# Mutating a minibinder against a Pseudidiomarina Zn-ribbon protein

The starting design was an 83-residue minibinder that laid two helices along a helical surface of a Zn-ribbon protein from Pseudidiomarina. All structures and outcomes described here were computed, and none was measured in the laboratory.

Target sequence: MAIIQCPSCNKRVSSRAEVCPYCDFQLAGRSPDELEQAQQRALQRRKEKLLGQSMLALLVAIGGFAYSFLEQPHPESWQAAVSYGAMALGLVWFIVNRVRILMVKRSR

Starting design: SHAEASAILGPMLKLQGEELADLRKDLEAEAEKQGHPDKELEGMIERNEMMVKMNKEFVKIHEILEKMLIPHMAAEAAAHHHQ

Computed backbone of the complex, before any changes:
Amino acid sequence: MAIIQCPSCNKRVSSRAEVCPYCDFQLAGRSPDELEQAQQRALQRRKEKLLGQSMLALLVAIGGFAYSFLEQPHPESWQAAVSYGAMALGLVWFIVNRVRILMVKRSR
Amino acid sequence: SHAEASAILGPMLKLQGEELADLRKDLEAEAEKQGHPDKELEGMIERNEMMVKMNKEFVKIHEILEKMLIPHMAAEAAAHHHQ
């Protein structure tokens, strides 16, 4: 008995399974076109997830920027540290996710 | 400074919008091929549209902050000029 990865969801399933129990992907009797379509959908899901994370990163960066600009907290206060930290965190997180999106595009 | 942060945020917002549009084109092309797109695909398109709307709101906020930043810098330059 072997353990294989479902081409659609990448979860471990038994090689004896005819259908993936997690995503209902039929493992037996699939044509190359059906496998390619399943892989394309998996890549679309991954891109959507990464873009959602990038959206959150932008929210954090914009929020930090807006707070720092509008409230102008004292430089030594914890409010200033939080605003600068949020801005930096959001920018770094966005850049990391941008690299991840490019890697998804190249992995095809 | 605030001017440097604004200069970085603008391109990032543009890039995010471009990536959202690229994904939408892929999803809409698949939906057109299916005729009756499955429920997952419809959900993905709806979430993509929501993210596009949110990104447009982020762009508006950034533009407002930039407009407030420009007069602030001009006021500072005018103050230094009078010294």
């Amino acid at each position: 008995m072997a353990i294989i990865q479902c081409p659609s969801c990448n979860k471990r399933v038994s090689s004896r399974a005819e259908v993936c129990p997690y995503c209902d992907f039929q493992l037996a009797g699939r044509s190359p076109d059906e496998l390619e379509q399943a892989q394309q959908r998996a890549l679309q899901r991954r891109k959507e997830k990464l873009l959602g994370q990038s959206m959150l990163a932008l929210l954090v960066a914009i929020g930090g920027f807006a707070y720092s600009f509008l409230e102008q907290p004292h430089p030594e206060s914890w409010q200033a540290a939080v605003s600068y930290g949020a801005m930096a965190l959001g920018l770094v997180w966005f850049i990391v996710n941008r690299v991840r999106i490019l890697m998804v595009k190249r992995s095809r | 400074s605030h001017a440097e942060a604004s200069a970085i945020l603008g391109p990032m917002l543009k890039l995010q919008g471009e990536e959202l549009a690229d994904l939408r084109k892929d999803l809409e092309a698949e939906a057109e091929k299916q005729g009756h797109p499955d429920k997952e695909l419809e959900g993905m398109i709806e979430r993509n549209e929501m993210m596009v709307k949110m990104n447009k709101e982020f762009v508006k906020i950034h533009e407002i902050l930039e407009k407030m930043l420009i007069p602030h810098m001009a006021a500072e330059a005018a103050a230094h000029h009078h010294q």

The binder covered a nonpolar strip formed by target L51, M55, L58, I62, F65, F69 and F94. Toward one end, its acidic residues met target R41, R45, K47, R98 and K105. Each variant was made from, and compared with, the best design so far, called the reference.

## E to G at position 19, E to D at 40, L to A at 65

Binder E19 had formed salt bridges with target R98 and K105, and E40 with R41 and R45, while L65 lay against target F65 and A66. The variant was predicted to bind worse. D40 kept both bridges, so the likelier costs were glycine's missing charge and alanine's loss of target A66.

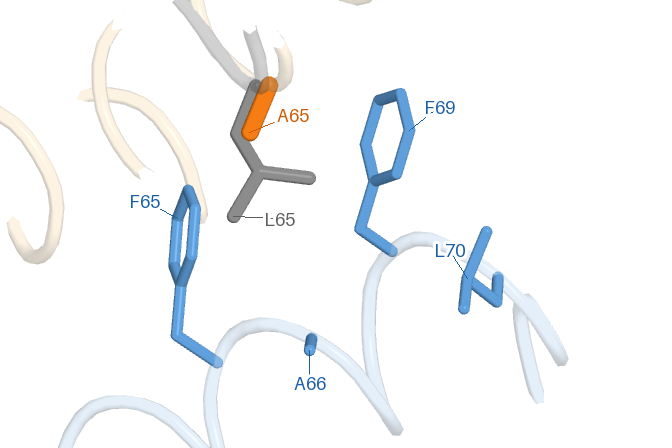
L to A at position 65 near target F65, A66, F69 and L70, with the old side chain gray, the new orange and target residues blue. Dashes in these pictures mark polar contacts in a single prediction; the text counts only contacts that most of the models share.

## L to R at position 23, M to R at 51, N to F at 55

Binder L23 had touched target Q44, K47, E48 and L51; M51 met target M55, which N55 only grazed. Predicted affinity fell. R23 paired with target E48 but left L51, R51 hydrogen-bonded to the E48 backbone, and F55 made little contact. The polar gains may not have repaid the lost packing.

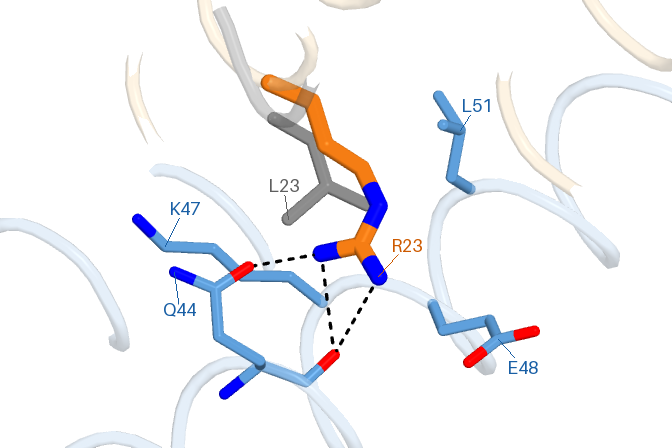
L to R at position 23, beside target Q44, K47, E48 and L51.

## D to K at position 38, E to M at 40, M to D at 51

Binder D38 and E40 had shared target R41, E40 also bridged to R45, and M51 rested on target M55. This variant came out far behind in the prediction. Those bridges vanished, K38 put positive charge beside R41, and D51 scarcely reached M55. The target's arginines probably need acidic partners.

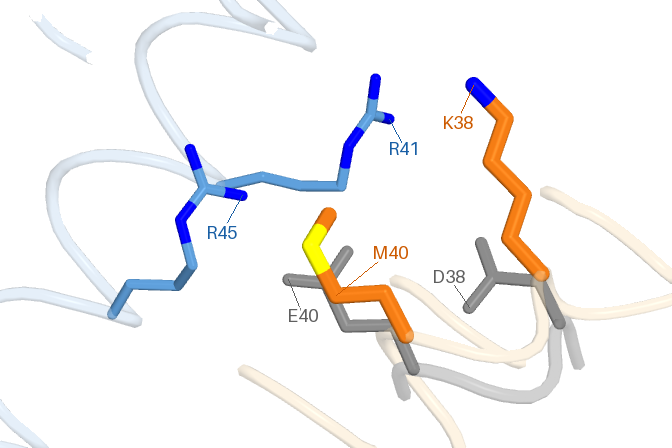
E to M at position 40 and D to K at 38, with target R41 and R45.

## E to Y at position 19, D to A at 26

Both binder acids had made salt bridges, E19 with target R98 and K105, and D26 with target K47. Predicted binding was greatly reduced. The variant could not be placed reliably, leaving its contacts unknown, but removing two charges opposite a basic surface was a plausible cause.

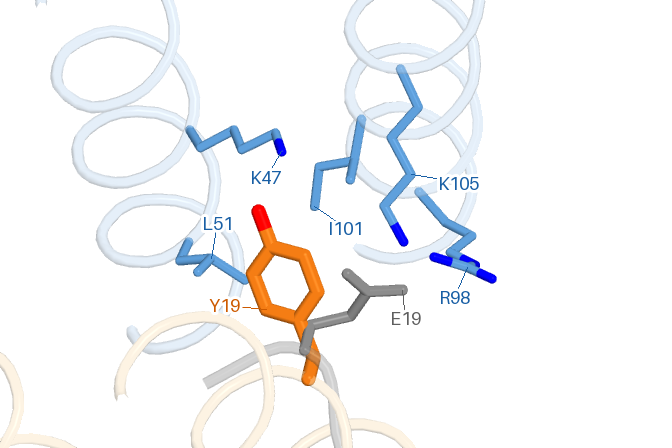
E to Y at position 19, overlaid on the reference pose near target R98 and K105.

## L to Q at position 9, Q to H at 16, L to H at 23

Binder L9 had touched target I62, Q16 had met L51, M55, L58 and F94, and L23 lay among Q44, K47, E48 and L51. Predicted affinity rose, and this variant became the reference. Q9 added target F65 and a hydrogen bond to the A61 backbone, H16 added S54, and H23 kept all but E48. Binder D22 and D26 gained bridges to target K47 and R108, respectively. Polar side chains that also pack may suit these sites, though no mutation was isolated.

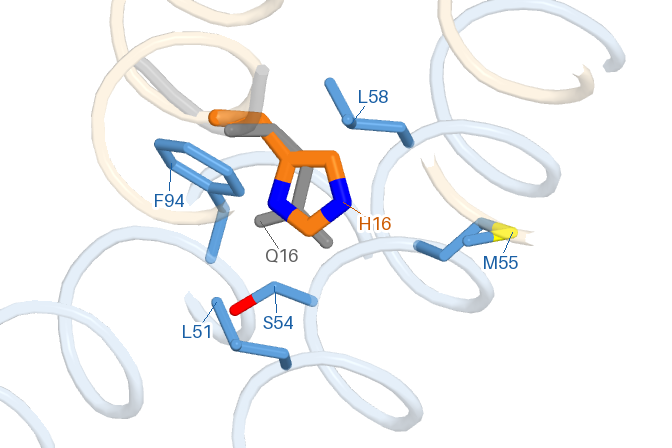
Q to H at position 16, among target L51, S54, M55, L58 and F94.

## L to F at position 13, E to L at 19

Binder L13 had sat against target L58 and I62, while E19 bridged to R98 and K105. The variant was predicted to bind much worse. F13 kept the same partners, but L19 touched only target I101, and Q9 lost its hydrogen bond. The missing salt bridges probably contributed.

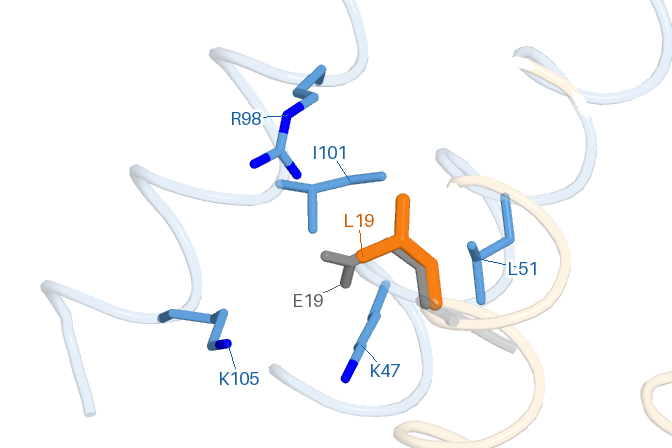
E to L at position 19, near target R98, I101 and K105.

## E to V at position 19, R to K at 47

Binder E19 had paired with target R98 and K105, and binder R47 with target E48. Predicted affinity fell sharply. V19 packed against target L51 and I101, and the new lysine touched E48 without bridging. Nonpolar contact apparently could not replace the charge pairs.

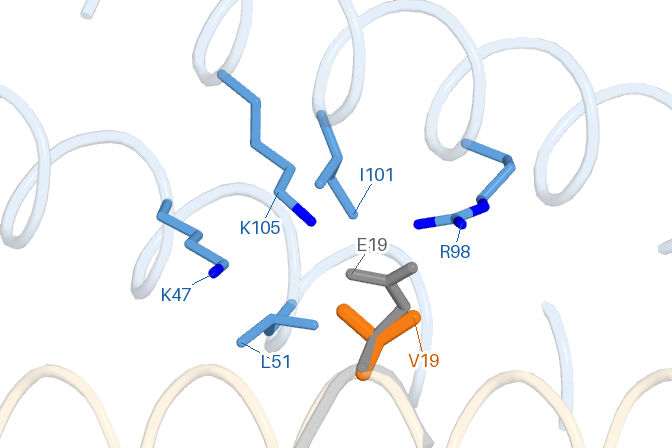
E to V at position 19, near target L51, R98, I101 and K105.

## E to D at position 19, H to F at 23

Binder E19 had reached both target R98 and K105; H23 touched target Q44, K47 and L51. Predicted binding was reduced. The shorter D19 reached only R98. F23 added target E48, but binder D22 and D26 lost their recently gained bridges, suggesting a weakened charge network.

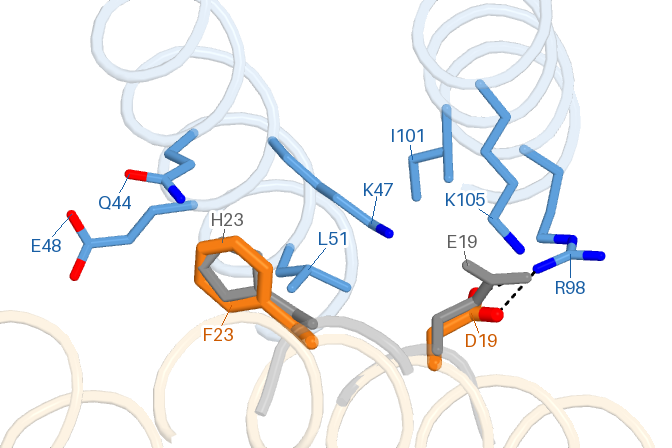
H to F at position 23 and E to D at 19, near target K47, E48, R98 and K105.

## M to Q at position 51, N to F at 55, F to I at 58

Binder M51 had touched target L51 and M55, N55 grazed target L58, and F58 covered target M55, L58, L59 and I62. The variant came out ahead in the prediction, and all three mutations were carried forward. Q51 kept target M55, I58 kept M55 and L59, and F55 made only glancing contact. These sparser contacts did not explain the gain, although binder E19 newly reached target K47 and I101.

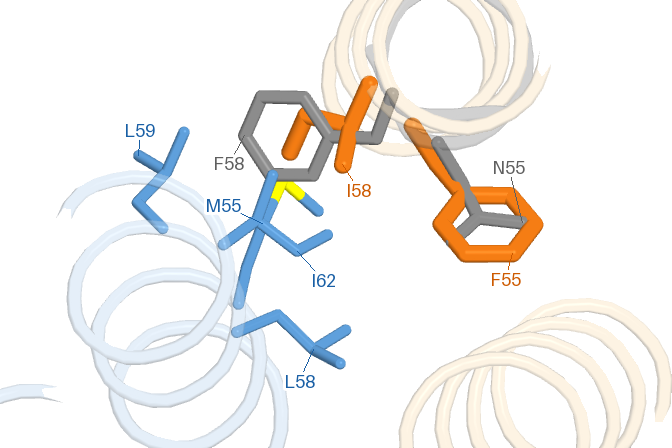
F to I at position 58 and N to F at 55, with target M55, L58, L59 and I62.

## A to P at position 5, S to M at 6

Binder A5 had rested on target F65, which S6 only brushed. Predicted binding improved, making this the reference. Both new residues packed against F65, and P5 also reached target M87. The added nonpolar contact may have outweighed losses such as Q9's hydrogen bond, and proline is often tolerated near the start of a helix.

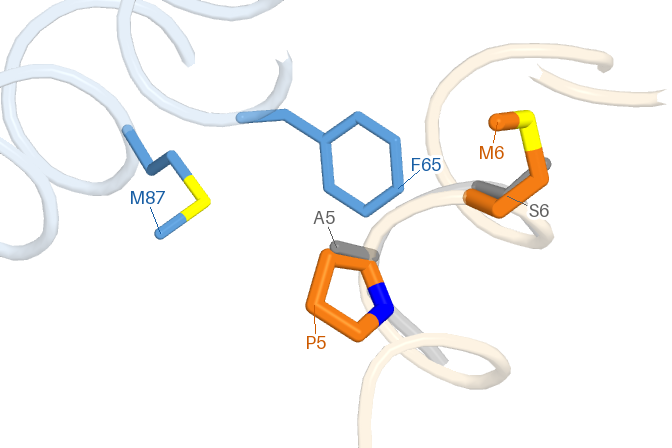
A to P at position 5 and S to M at 6, with target F65 and M87.

## L to P at position 15, L to Q at 27, D to V at 38

Binder L15 had touched target F94, L27 met Q44, and D38 paired with R41. Predicted affinity dropped steeply, and no dependable binding arrangement emerged. A mid-helix proline may have disrupted the backbone, while valine removed a charge partner for R41.

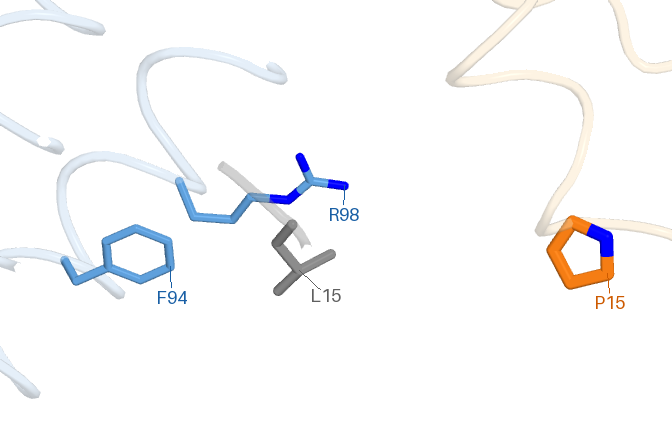
L to P at position 15, overlaid on the reference pose near target F94 and R98.

## H to D at position 23, R to H at 47

Binder H23 had lain against target Q44, K47 and L51, and binder R47 bridged to target E48. The prediction put this variant behind. D23 paired with K47 but sat near the like-charged E48, which H47 hardly touched. Repulsion and the lost bridge probably outweighed the new pair.

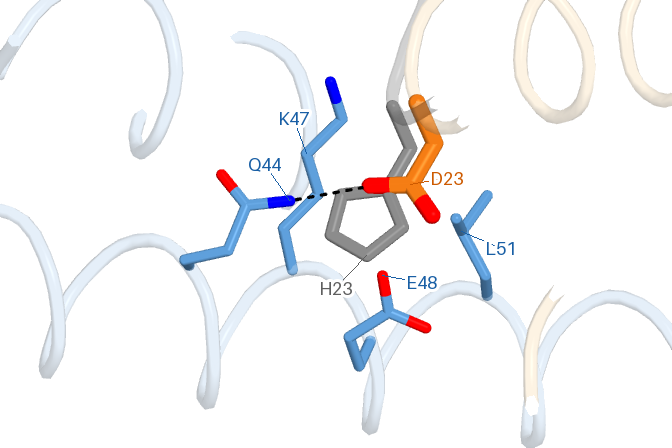
H to D at position 23, beside target Q44, K47, E48 and L51.

## P to Y at position 5, E to Q at 40, M to N at 44

Binder P5 had touched target F65 and M87, E40 bridged to R41 and R45, and M44 packed along target R41, Q44 and R45. Predicted binding was much reduced. Y5 added target L91 and a hydrogen bond to the M87 backbone, but Q40 lost both bridges and N44 made only faint contact. Those losses likely dominated.

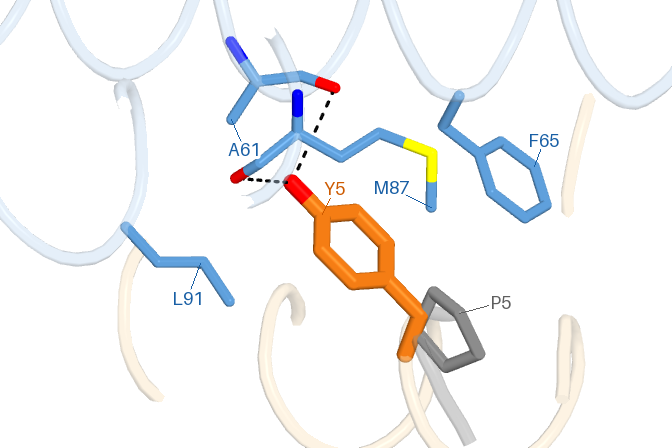
P to Y at position 5, with target A61, F65, M87 and L91.

## L to N at position 27, M to E at 44, L to Y at 65

Binder L27 and M44 had shared target Q44, M44 also met R41 and R45, and L65 touched target F65, A66 and L70. The variant was predicted to bind worse. N27 and Y65 gained hydrogen bonds, but Y65 lost target L70, and E44 traded packing for a probably repulsive position near target E48.

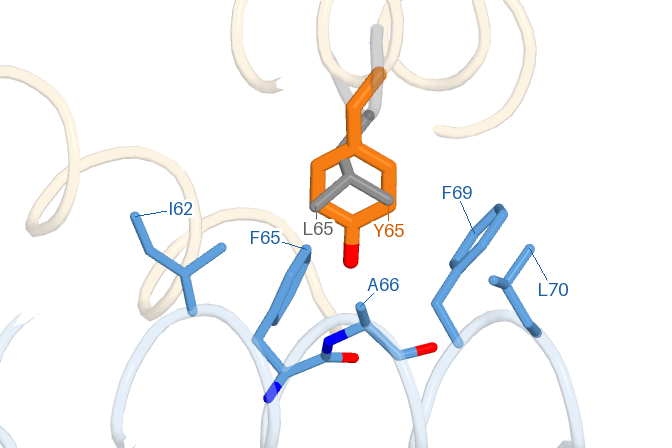
L to Y at position 65, near target F65, A66 and L70.

## L to R at position 20, L to V at 65, M to F at 68

Binder L20 had touched target L51, while L65 and M68 together covered target F65, A66, F69 and L70. A large fall in predicted affinity followed. R20 still met L51, but V65 kept only F65, and F68 found no stable partner. Uncovering this nonpolar patch was a likely cost.

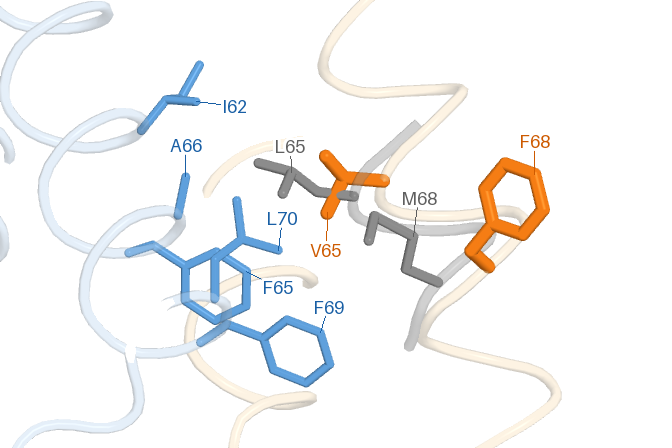
L to V at position 65 and M to F at 68, near target F65, A66, F69 and L70.

## E to L at position 19, L to I at 27, M to S at 44

Binder E19 had bridged to target K47, R98 and K105, while L27 and M44 packed around target Q44. This variant came out behind in the prediction. L19 touched target L51, R98 and I101, but I27 and S44 made little contact. Lost bridges and lost packing could both have mattered.

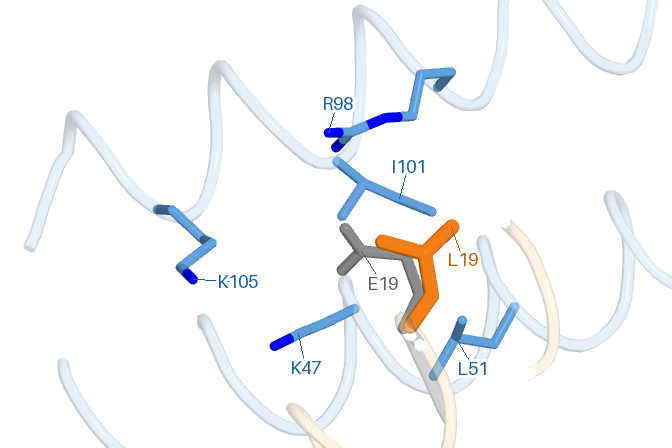
E to L at position 19, among target K47, L51, R98, I101 and K105.

## H to Q at position 16, H to R at 23, Q to L at 51

Binder H16 had nestled among target L51, S54, M55, L58 and F94; H23 met Q44, K47 and L51, and Q51 met M55. Predicted binding was reduced. Q16 hydrogen-bonded to the target L51 backbone but lost M55, R23 bridged to E48, and the new leucine kept M55. Binder L20 and M54 also lost contacts, so thinner central packing may have been responsible.

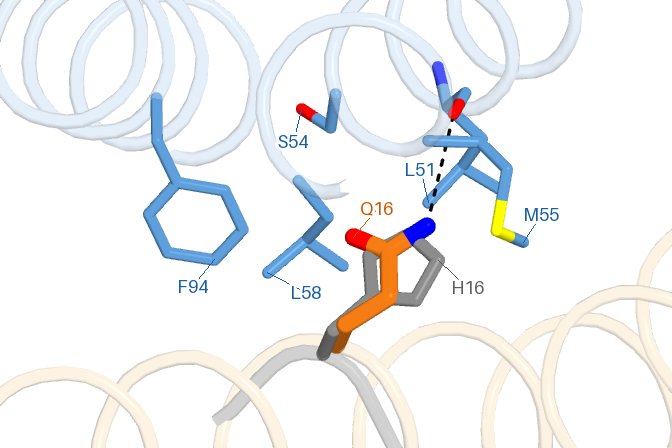
H to Q at position 16, among target L51, S54, M55, L58 and F94.

## M to E at position 12, L to F at 20, L to P at 27

Binder M12 had lain among target L58, L91 and F94, with L20 on L51 and L27 on Q44. The variant was predicted to bind far worse, and its placement was uncertain. A charge in a nonpolar site and a proline within a helix were both plausible causes.

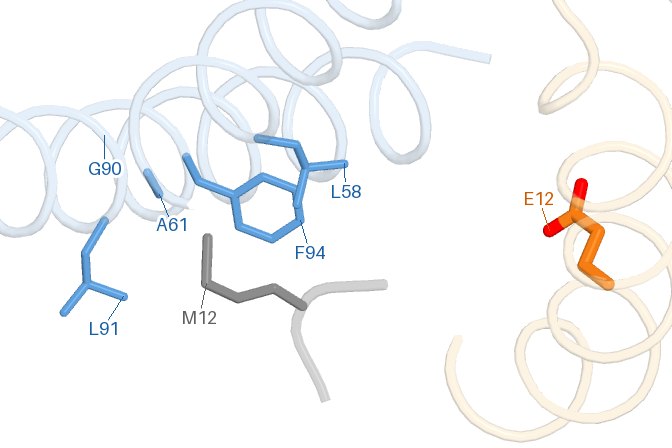
M to E at position 12, overlaid on the reference pose near target L58, L91 and F94.

## The final design and what the target wants

The best design came from adding A to P at position 5 and S to M at position 6 to a binder already carrying Q9, H16, H23, Q51, F55 and I58. It was predicted to bind far better than the start, with a confidently modelled interface.

Final design: SHAEPMAIQGPMLKLHGEELADHRKDLEAEAEKQGHPDKELEGMIERNEMQVKMFKEIVKIHEILEKMLIPHMAAEAAAHHHQ

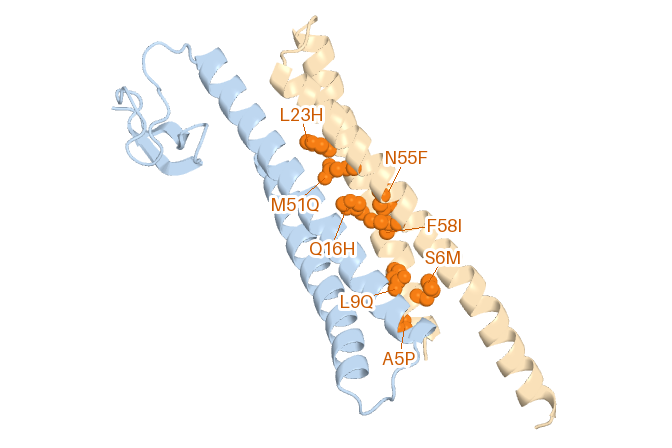
The final complex, with the target pale blue, the binder pale orange and side chains that differ from the start as orange spheres.

Because mutations came in groups, preferences at single positions are inferences. The predictions favor acidic binder residues opposite the target's basic ones: E19, D22 and D26 facing K47, R98, K105 and R108, and E30, D38 and E40 facing R41 and R45. Every variant that replaced E19, even with aspartate, fell behind. Binder R47 supplies the opposite charge for target E48.

For packing, the predictions favor binder P5 and M6 on target F65, M12 among target L58, L91 and F94, M44 along target R41 and R45, and L65 and M68 around target L70. They also favor histidines at binder positions 16 and 23 together with Q9, and Q51, F55 and I58 as a set around target M55.

They disfavor trading salt bridges for nonpolar contact, placing like charges beside target R41 or E48, putting charge into the nonpolar strip, shortening binder residues 44 or 65, and introducing proline well inside the first helix.